User: The target is the tRNA threonylcarbamoyladenosine biosynthesis protein TsaE, from the Terrabacteria group.

Target sequence: MDGAGGRRADRRRGAGRGRGGGRPHHARAAGRRGEPLTIRTHNEAETLRVGRVLGSRLRTGDLVALTGELGTGKTVLARGIAAGAGAGGYMASPTFTLVREYSGPVPIYHVDLFRLDPSEAADLGLEEVLERGITVIEWAEKAPFLLRPPMLRVTMLFADGPDERVLHLEAAGEGPAAAVTALAVVGVETD

Starting minibinder sequence: SRKRRVVRLVNEFSKLMRGVDVDKYADEIFEAFLDYLRSNGVDTEGVEKKKFMYLFSIAKVVNR

The predicted pose of the binder on its target:
């Protein structure tokens, strides 16, 4: 039962609904895709705000894959997403930790793959974390075996101004698509 | 391979070290891990503290 996304599906889909049996509903429905979205942020506060909007629509099992050059603000966006998803705090993990867990309505995991070999992620069982809550992965292209719907992909690029960024967003699945739609409606402009 | 076995032993070691303050005892934890490897017949040559701590922190999250 989905309070936000369920109204969009007032049209009947598929045979069999209400005709002799219900179908199980899985939180990992991968069929919905949102339109790609490209936006510009002008400073760190705007990037953080983008994250908050995106995070507000995500739910258990949703993955956010962040790519982009070092310094484009992936970590800032990840913190915004955690906050939008209801994280109780932004406390950085200990100095040696590149996986951060936030408390909230559902668990939120922030994973940085920069120094992780793909085989190490598999051997540690990192994919098991993806089912427990909302997972945000920096350098996600290094472990493509983790990247599956429901998923929001965000590519971050430098832009003309020193604090400006371009974000390209692609979504698959209910939560990610709802997140992109919410961002498109709200916008990023602060003025 | 030896590399994969080291990673698996990090995973098992993290289960033994639940609740330990990683920041406060990082050096002691790493030395205990090297002893753990030796007790399992694994050569500790080339095992780096920074890499261990990274793997260990992930294992702790996975094995909560």
């Amino acid at each position: 039962m989905d309070g936000a996304g369920g109204r969009r599906a007032d049209r009947r889909r598929g045979a069999g609904r209400g005709r002799g049996g219900g179908r199980p509903h899985h939180a990992r429905a991968a069929g919905r895709r949102g339109e790609p979205l490209t936006i510009r942020t002008h400073n760190e506060a705007e990037t953080l705000r983008v994250g908050r909007v995106l995070g507000s629509r995500l739910r258990t099992g949703d993955l956010v894959a962040l790519t982009g050059e070092l310094g484009t603000g992936k970590t800032v966006l990840a913190r915004g997403i955690a906050a939008g998803a209801g994280a109780g705090g932004y406390m950085a993990s200990p100095t040696f930790t590149l996986v951060r867990e936030y408390s909230g309505p559902v668990p939120i995991y922030h994973v940085d793959l920069f120094r992780l070999d793909p085989s190490e992620a598999a051997d540690l069982g990192l994919e098991e974390v993806l089912e427990r809550g909302i997972t945000v992965i920096e350098w996600a292209e290094k472990a493509p075996f983790l990247l599956r719907p429901p998923m929001l992909r965000v590519t971050m690029l430098f832009a003309d101004g020193p604090d400006e960024r371009v974000l390209h967003l692609e979504a698959a699945g209910e939560g990610p698509a709802a997140a992109v739609t919410a961002l498109a409606v709200v916008g990023v402009e602060t003025d | 391979s030896r590399k994969r076995r080291v990673v698996r032993l990090v995973n098992e070691f993290s289960k033994l070290m639940r609740g330990v303050d990683v920041d406060k005892y990082a050096d002691e934890i790493f030395e205990a891990f090297l002893d753990y490897l030796r007790s399992n017949g694994v050569d500790t040559e080339g095992v780096e503290k920074k890499k261990f701590m990274y793997l260990f922190s992930i294992a702790k999250v996975v094995n909560r």

Expert: All structures and binding effects here are computed, so they are presumably reasonable guesses rather than measurements.

User: In the binder's third helix, Lys51 forms a salt bridge with target Glu120 and hydrogen-bonds to the backbone of target Arg115, while Tyr54 rests against target Leu98 and Arg115. Is Lys51→Leu/Tyr54→His predicted to bind more strongly or more weakly?

Expert: More weakly, and no reliable bound structure emerges. Leucine cannot make lysine's polar contacts, which may be the cause, but the two mutations are not separated here.

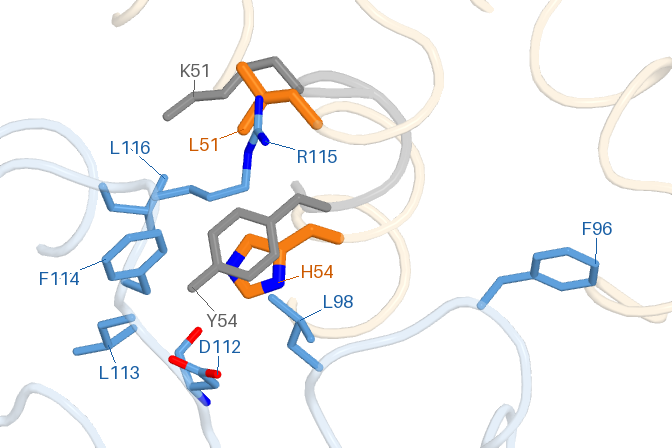
Lys51→Leu/Tyr54→His near target Phe96, Leu98 and Arg115, with old side chains in gray, new ones in orange and target residues in blue. These views use one predicted model apiece and draw its polar contacts as dashes; a bond that most other predictions lack is treated as absent in the text.

User: Ser57, in the same helix, touches target Thr97. Does Ser57→Val raise, lower or preserve predicted binding?

Expert: It lowers it, leaving the binder's placement uncertain. A branched, nonpolar side chain may fit poorly so close to this target loop.

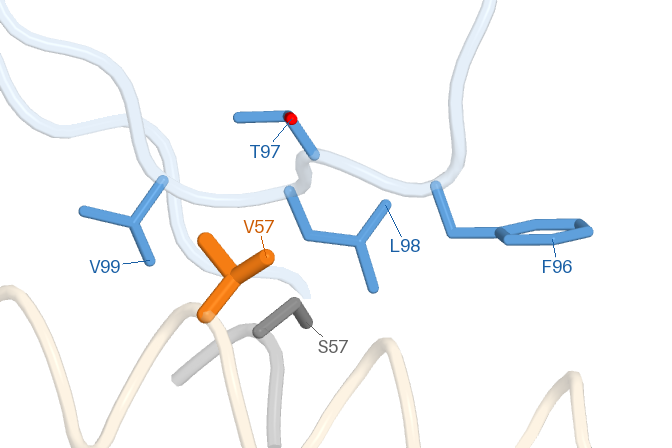
Ser57→Val beside target Phe96, Thr97 and Leu98.

User: In the binder's first helix, Val7 contacts target Asp123 and Leu124, and Asn11 contacts that same leucine. Should we expect Val7→Leu/Asn11→Ser to improve the binder?

Expert: No, expect no meaningful change. Leu7 additionally reaches target Glu120, while Ser11 only grazes Leu124. A small gain and loss may cancel, or both positions may be tolerant. The parent sequence stays.

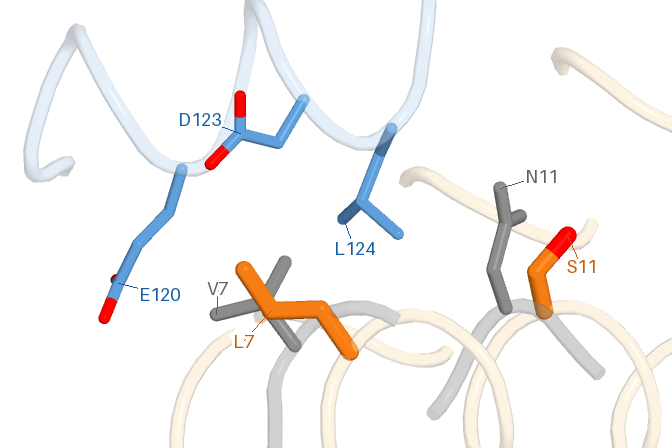
Val7→Leu/Asn11→Ser facing target Glu120, Asp123 and Leu124.

User: Ile58, in the third helix, sits against target Val99, Leu116 and Leu124. Would swapping to Ile58→Val improve our hit?

Expert: Yes, a large predicted improvement, and this becomes the parent sequence. Val58 keeps Val99 and Leu124 but trades Leu116 for Leu98. Binder Lys50 now meets target Phe96, and binder Val62 meets target Leu126. Losing one methyl group probably lets the helix settle better onto this hydrophobic patch.

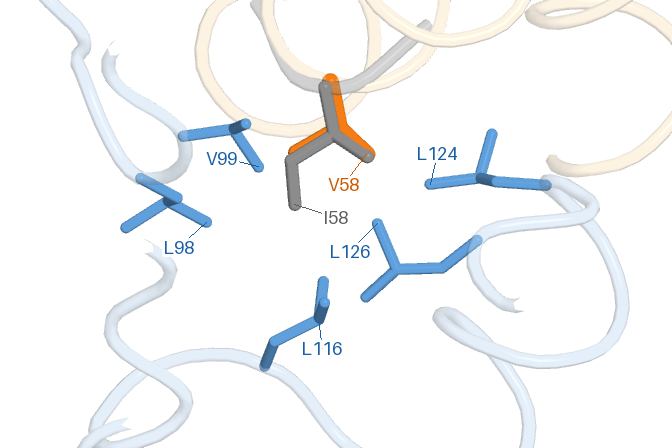
Ile58→Val among target Leu98, Val99, Leu116 and Leu124.

User: Binder Lys51 now has just its salt bridge to target Glu120. Does Lys51→Arg gain or lose affinity?

Expert: It is predicted to gain affinity and is carried forward. Arg51 keeps the salt bridge and hydrogen-bonds to the backbone of target Arg115, whose contact with binder Tyr54 also becomes a hydrogen bond. Arginine's broad guanidinium group likely serves two partners more easily than lysine's single amine.

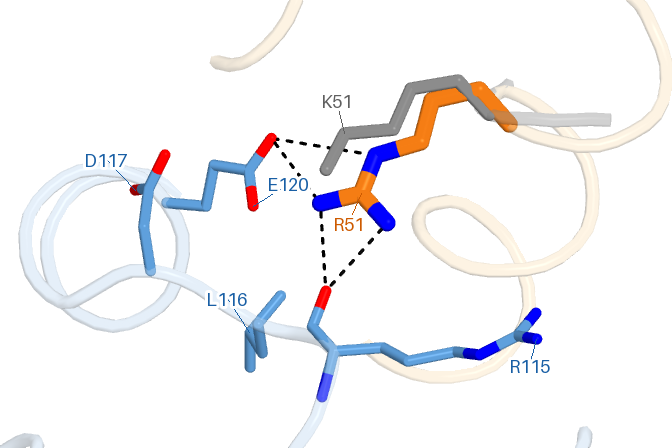
Lys51→Arg near target Arg115, Asp117 and Glu120.

User: In this parent sequence, Ser57 has no consistent target contact. What would you expect from Ser57→Phe?

Expert: Likely weaker binding. Phe57 reaches target Val99, Arg100 and Tyr109, but the binder shifts. Its Arg4 loses a salt bridge to target Asp123, and its Glu48 approaches the similarly charged target Glu120. Accommodating the ring seems to cost more than it gains, so serine stays.

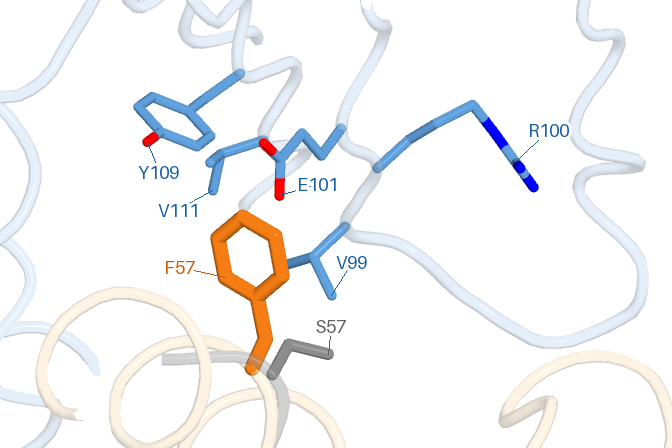
Ser57→Phe near target Val99, Arg100 and Tyr109, with the old binder laid onto the new pose.

User: Binder Val58 nestles among target Leu98, Val99 and Leu124. Is Val58→Phe a stronger or weaker binder?

Expert: A much weaker one in the prediction, with no dependable docking. Since even isoleucine fares worse than valine, an aromatic ring probably overfills the space.

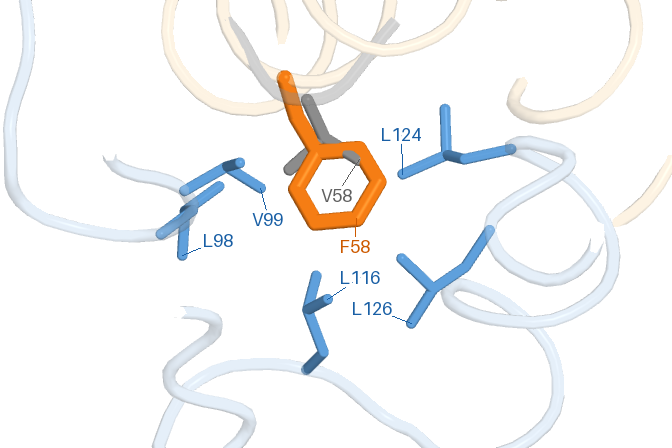
Val58→Phe among target Leu98, Val99, Leu116 and Leu124.

User: Arg8, in the binder's first helix, forms a salt bridge with target Asp123. Binder Tyr54 touches target Phe96 and Leu98 and hydrogen-bonds to Arg115. Does Arg8→Asp/Tyr54→Glu raise, lower or preserve binding?

Expert: It lowers predicted binding sharply. Glu54 retains those neighbors and forms a salt bridge with Arg115, but Asp8 puts negative charge beside Asp123, and binder Val7 loses contact with target Glu120 and Asp123. That repulsion is the likelier cause, though neither mutation is tested alone.

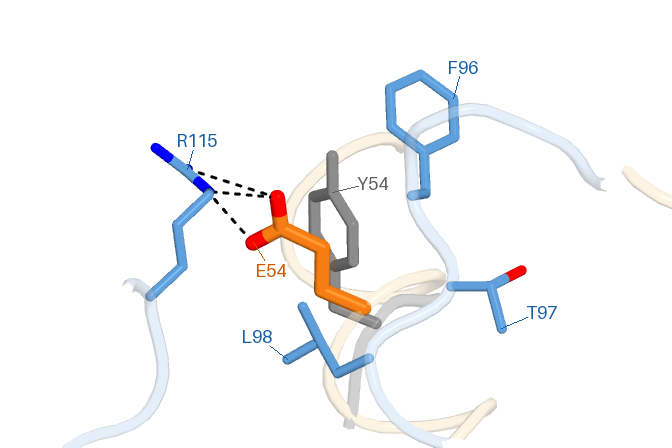
Tyr54→Glu beside target Phe96, Leu98 and Arg115.

User: Binder Val58 occupies the hydrophobic patch, and the terminal Arg64 pairs with target Glu101. Should we expect Val58→Glu/Arg64→Gln to help?

Expert: No, expect a steep decline, with no trustworthy complex. The design puts a charge among nonpolar side chains and removes the charge needed for a salt bridge. Either could hurt, and their shares are unknown.

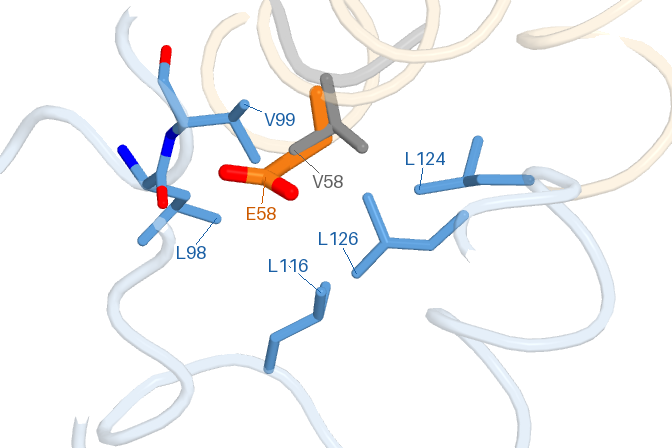
Val58→Glu near target Leu98, Val99 and Leu124, with the variant laid onto the parent's pose.

User: Val22 lies in a binder loop without a lasting target contact. Would Val22→Pro improve our hit?

Expert: No, it is predicted to be a lateral change and is not kept. Pro22 also stays clear of the target. Binder Asp23 picks up target Thr95, while binder Tyr54 loses its hydrogen bond to target Arg115, with no evident net effect.

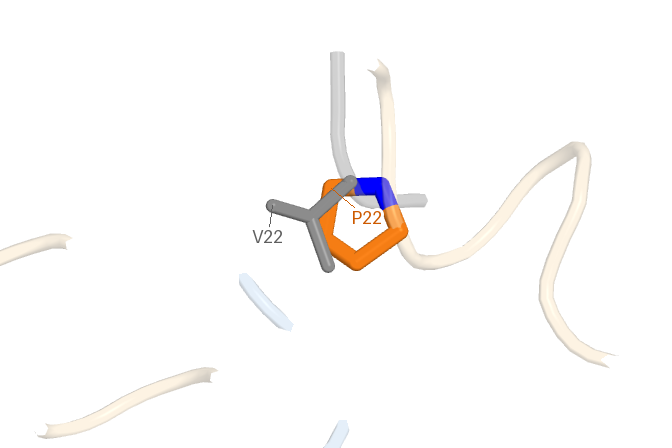
Val22→Pro, with no target residue close enough to be drawn.

User: Binder Tyr54 still lies against target Phe96 and Leu98, hydrogen-bonded to Arg115. Does Tyr54→Asp gain or lose affinity?

Expert: It gains predicted affinity and becomes the parent sequence. Asp54 keeps Leu98 and forms a salt bridge with Arg115. Binder Val22 and Ser57 now reach target Thr95, the serine hydrogen-bonding to its backbone. The short acid probably complements the arginine while letting the target loop approach. This also strengthens the suspicion that Arg8→Asp drove the earlier decline with Glu54.

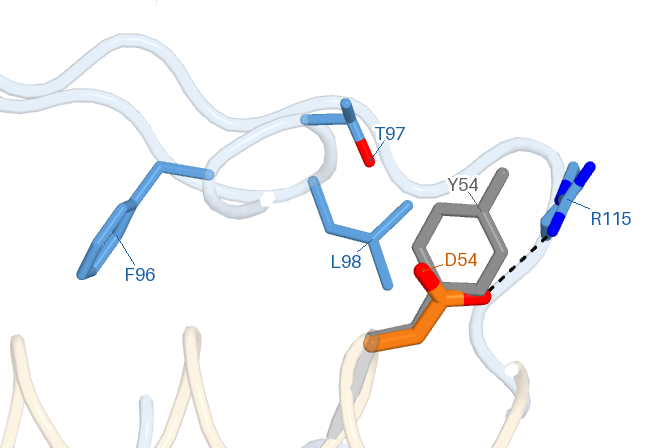
Tyr54→Asp beside target Phe96, Leu98 and Arg115.

User: Binder Ser57 now has that backbone hydrogen bond and touches target Thr95 and Phe96. What would you expect from Ser57→Phe in this setting?

Expert: Weaker binding, probably, so serine remains. Phe57 finds no stable partner, binder Val22 and Asp23 lose Thr95, and binder Val61 loses Phe96. As with the earlier substitutions here, a side chain larger than serine seems hard to accommodate.

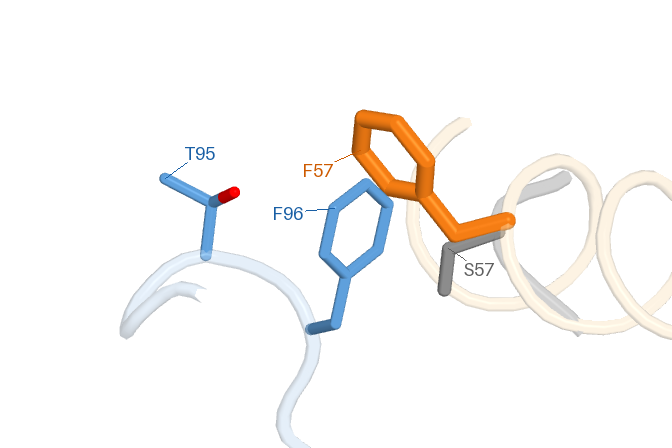
Ser57→Phe next to target Thr95 and Phe96.

User: Val10, in the binder's first helix, only brushes target Leu124. Is Val10→Ile stronger or weaker?

Expert: Neither; it is predicted to bind equivalently, and the parent sequence stays. Ile10 is just as marginal a contact, so the added methyl group apparently has little to grip.

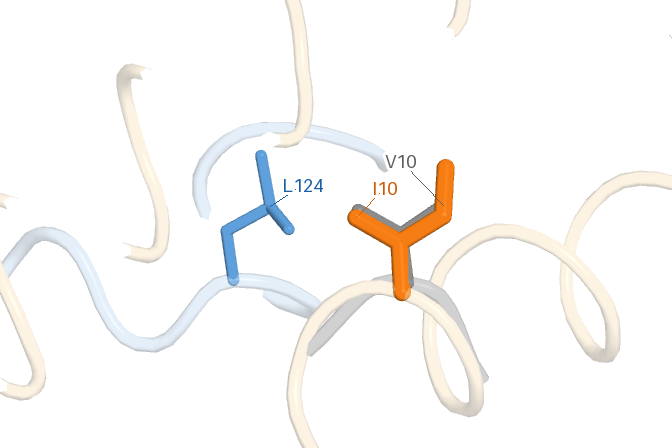
Val10→Ile near target Leu124.

User: Binder Arg51 bridges target Glu120 and the Arg115 backbone, though it sits near Arg115's positive charge. Does Arg51→Tyr raise, lower or preserve binding?

Expert: It greatly lowers predicted binding. Tyr51 hydrogen-bonds to Glu120 but loses both the salt bridge and the backbone bond. Binder Lys3 pairs with Glu120 instead, and binder Arg8 lets go of target Asp123. A positive side chain at 51 appears well worth the nearby like charge.

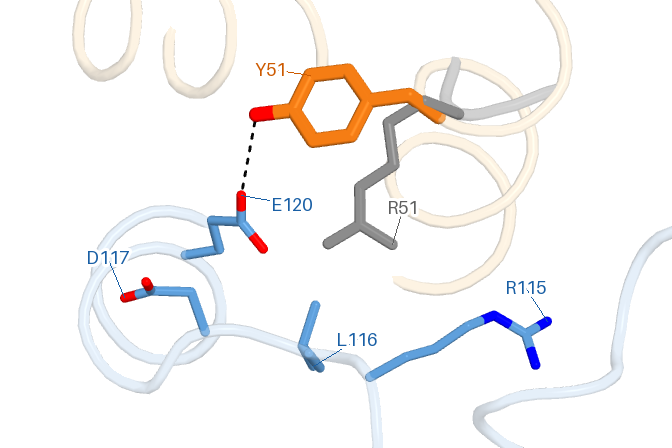
Arg51→Tyr near target Arg115 and Glu120.

User: Val61, late in the third helix, contacts target Phe96, Val99 and Tyr109, and its backbone hydrogen-bonds to target Arg132. Should we expect Val61→Glu to improve things?

Expert: No, expect a large decline, with no convincing bound arrangement. Glutamate would be costly to bury among those hydrophobic neighbors, and target Glu101 is nearby, which could add repulsion.

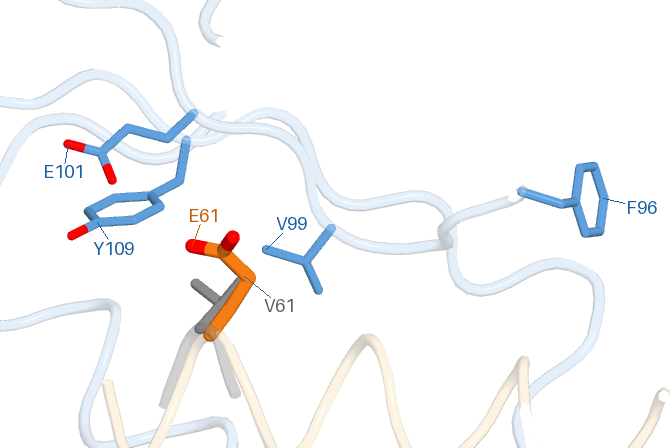
Val61→Glu among target Phe96, Val99, Glu101 and Tyr109.

User: Binder Val22 touches target Thr95, and Leu55, in the third helix, leans on target Glu120 and Leu124. Would Val22→Ala/Leu55→Tyr improve our hit?

Expert: No, it is a predicted setback. Tyr55 adds target Leu116 and a hydrogen bond to Glu120, while Ala22 moves from Thr95 to Phe96. However, binder Ser57 fits less closely against Thr95, and binder Val61 loses Phe96. The new contacts may come at the expense of the fit along that loop, but neither mutation can be singled out.

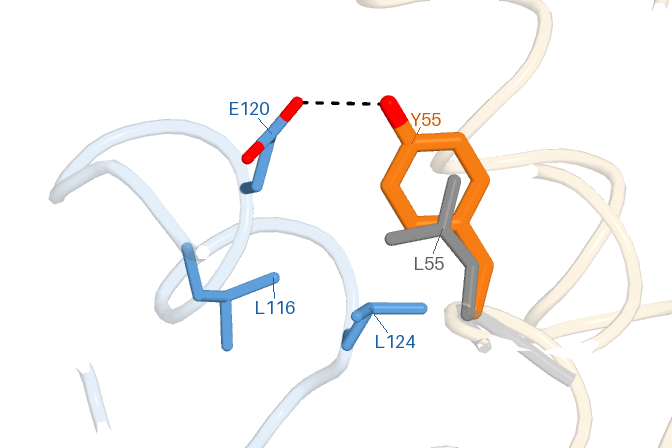
Leu55→Tyr facing target Leu116, Glu120 and Leu124.

User: With binder Val22 still on target Thr95, and the third helix's Lys60 against target Phe96, does Val22→Pro/Lys60→Met gain or lose affinity?

Expert: It gains affinity in the prediction, and both mutations enter the parent sequence. Pro22 touches Thr95 and Phe96, and binder Asp23 gains a hydrogen bond to the Thr95 backbone. Met60 only skims Phe96. Proline might steady the binder's loop, or removing lysine's charge might help, but this design cannot distinguish the two.

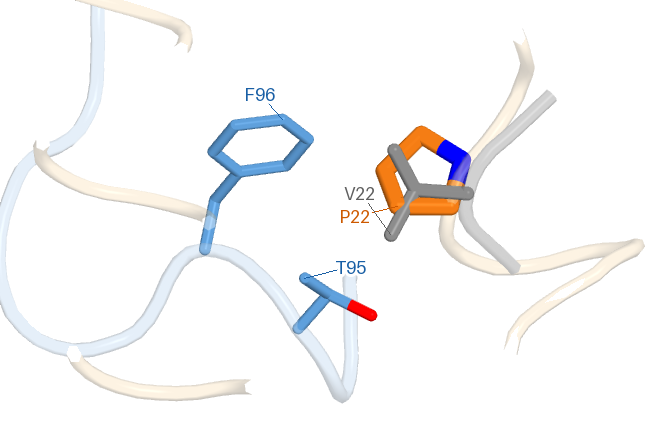
Val22→Pro beside target Thr95 and Phe96.

User: Binder Pro22 now rests on target Thr95 and Phe96. What would you expect from Pro22→Val, keeping Met60?

Expert: Expect roughly unchanged binding, so proline stays. Val22 touches only Phe96, and binder Asp23 and Ser57 lose their bonds to the Thr95 backbone, apparently at little cost. This points to Lys60→Met as the main source of the preceding gain, although its faint contact does not explain why.

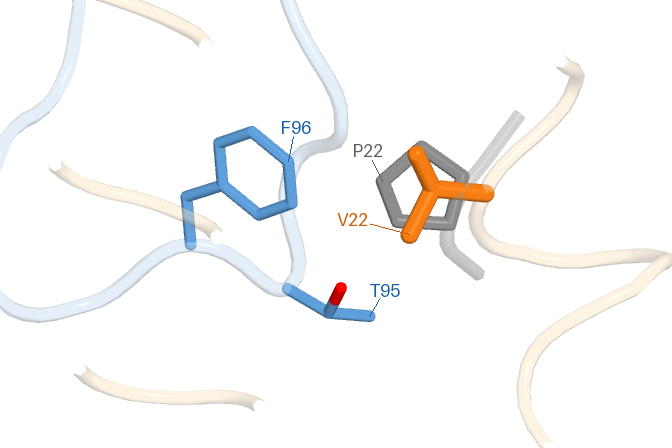
Pro22→Val beside target Thr95 and Phe96.

User: Which design is best overall?

Expert: The one carrying Val22→Pro/Lys51→Arg/Tyr54→Asp/Ile58→Val/Lys60→Met. It is predicted to bind far better than the starting design, with a confidently modelled interface.

Final sequence: SRKRRVVRLVNEFSKLMRGVDPDKYADEIFEAFLDYLRSNGVDTEGVEKKRFMDLFSVAMVVNR

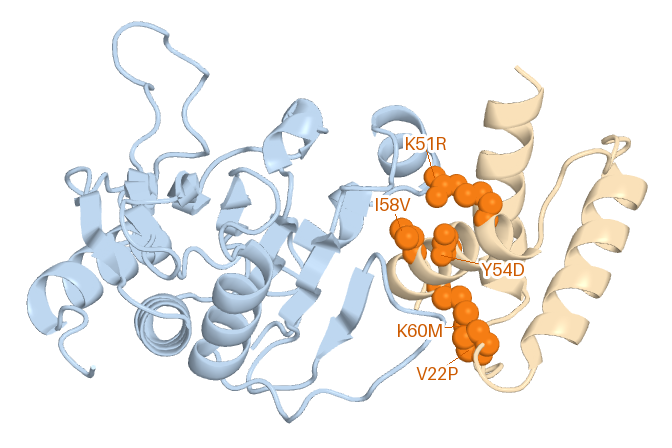
The final complex, with the target in pale blue, the binder in pale orange and side chains that differ from the start as orange spheres.

User: What does this target want from a binder?

Expert: The predictions favor compact hydrophobic residues along the binder's third helix. Valine at 58 suits target Leu98, Val99 and Leu124, and valine at 61 suits target Phe96, Val99 and Tyr109. Leu55 and Val62 extend that surface, and the backbone at 61 and 62 hydrogen-bonds to target Arg132.

Around this core they favor complementary charges: arginine at 51 for target Glu120 and the Arg115 backbone, and aspartate at 54 for Arg115 itself. Binder Arg4 and Arg8 pair with target Asp123, and binder Arg64 with target Glu101, though their individual value is untested. Beside target Thr95 and Phe96, a small serine is preferred at 57 and methionine seems better than lysine at 60. Binder positions 7, 10, 11 and 22 appear tolerant of modest changes.

The predictions disfavor bulk at 57 or 58, an acid at 61 and probably at 58 or 8, and losing the positive charge at 51. Extra contacts from a larger side chain are no guarantee of progress when they disturb the rest of the fit.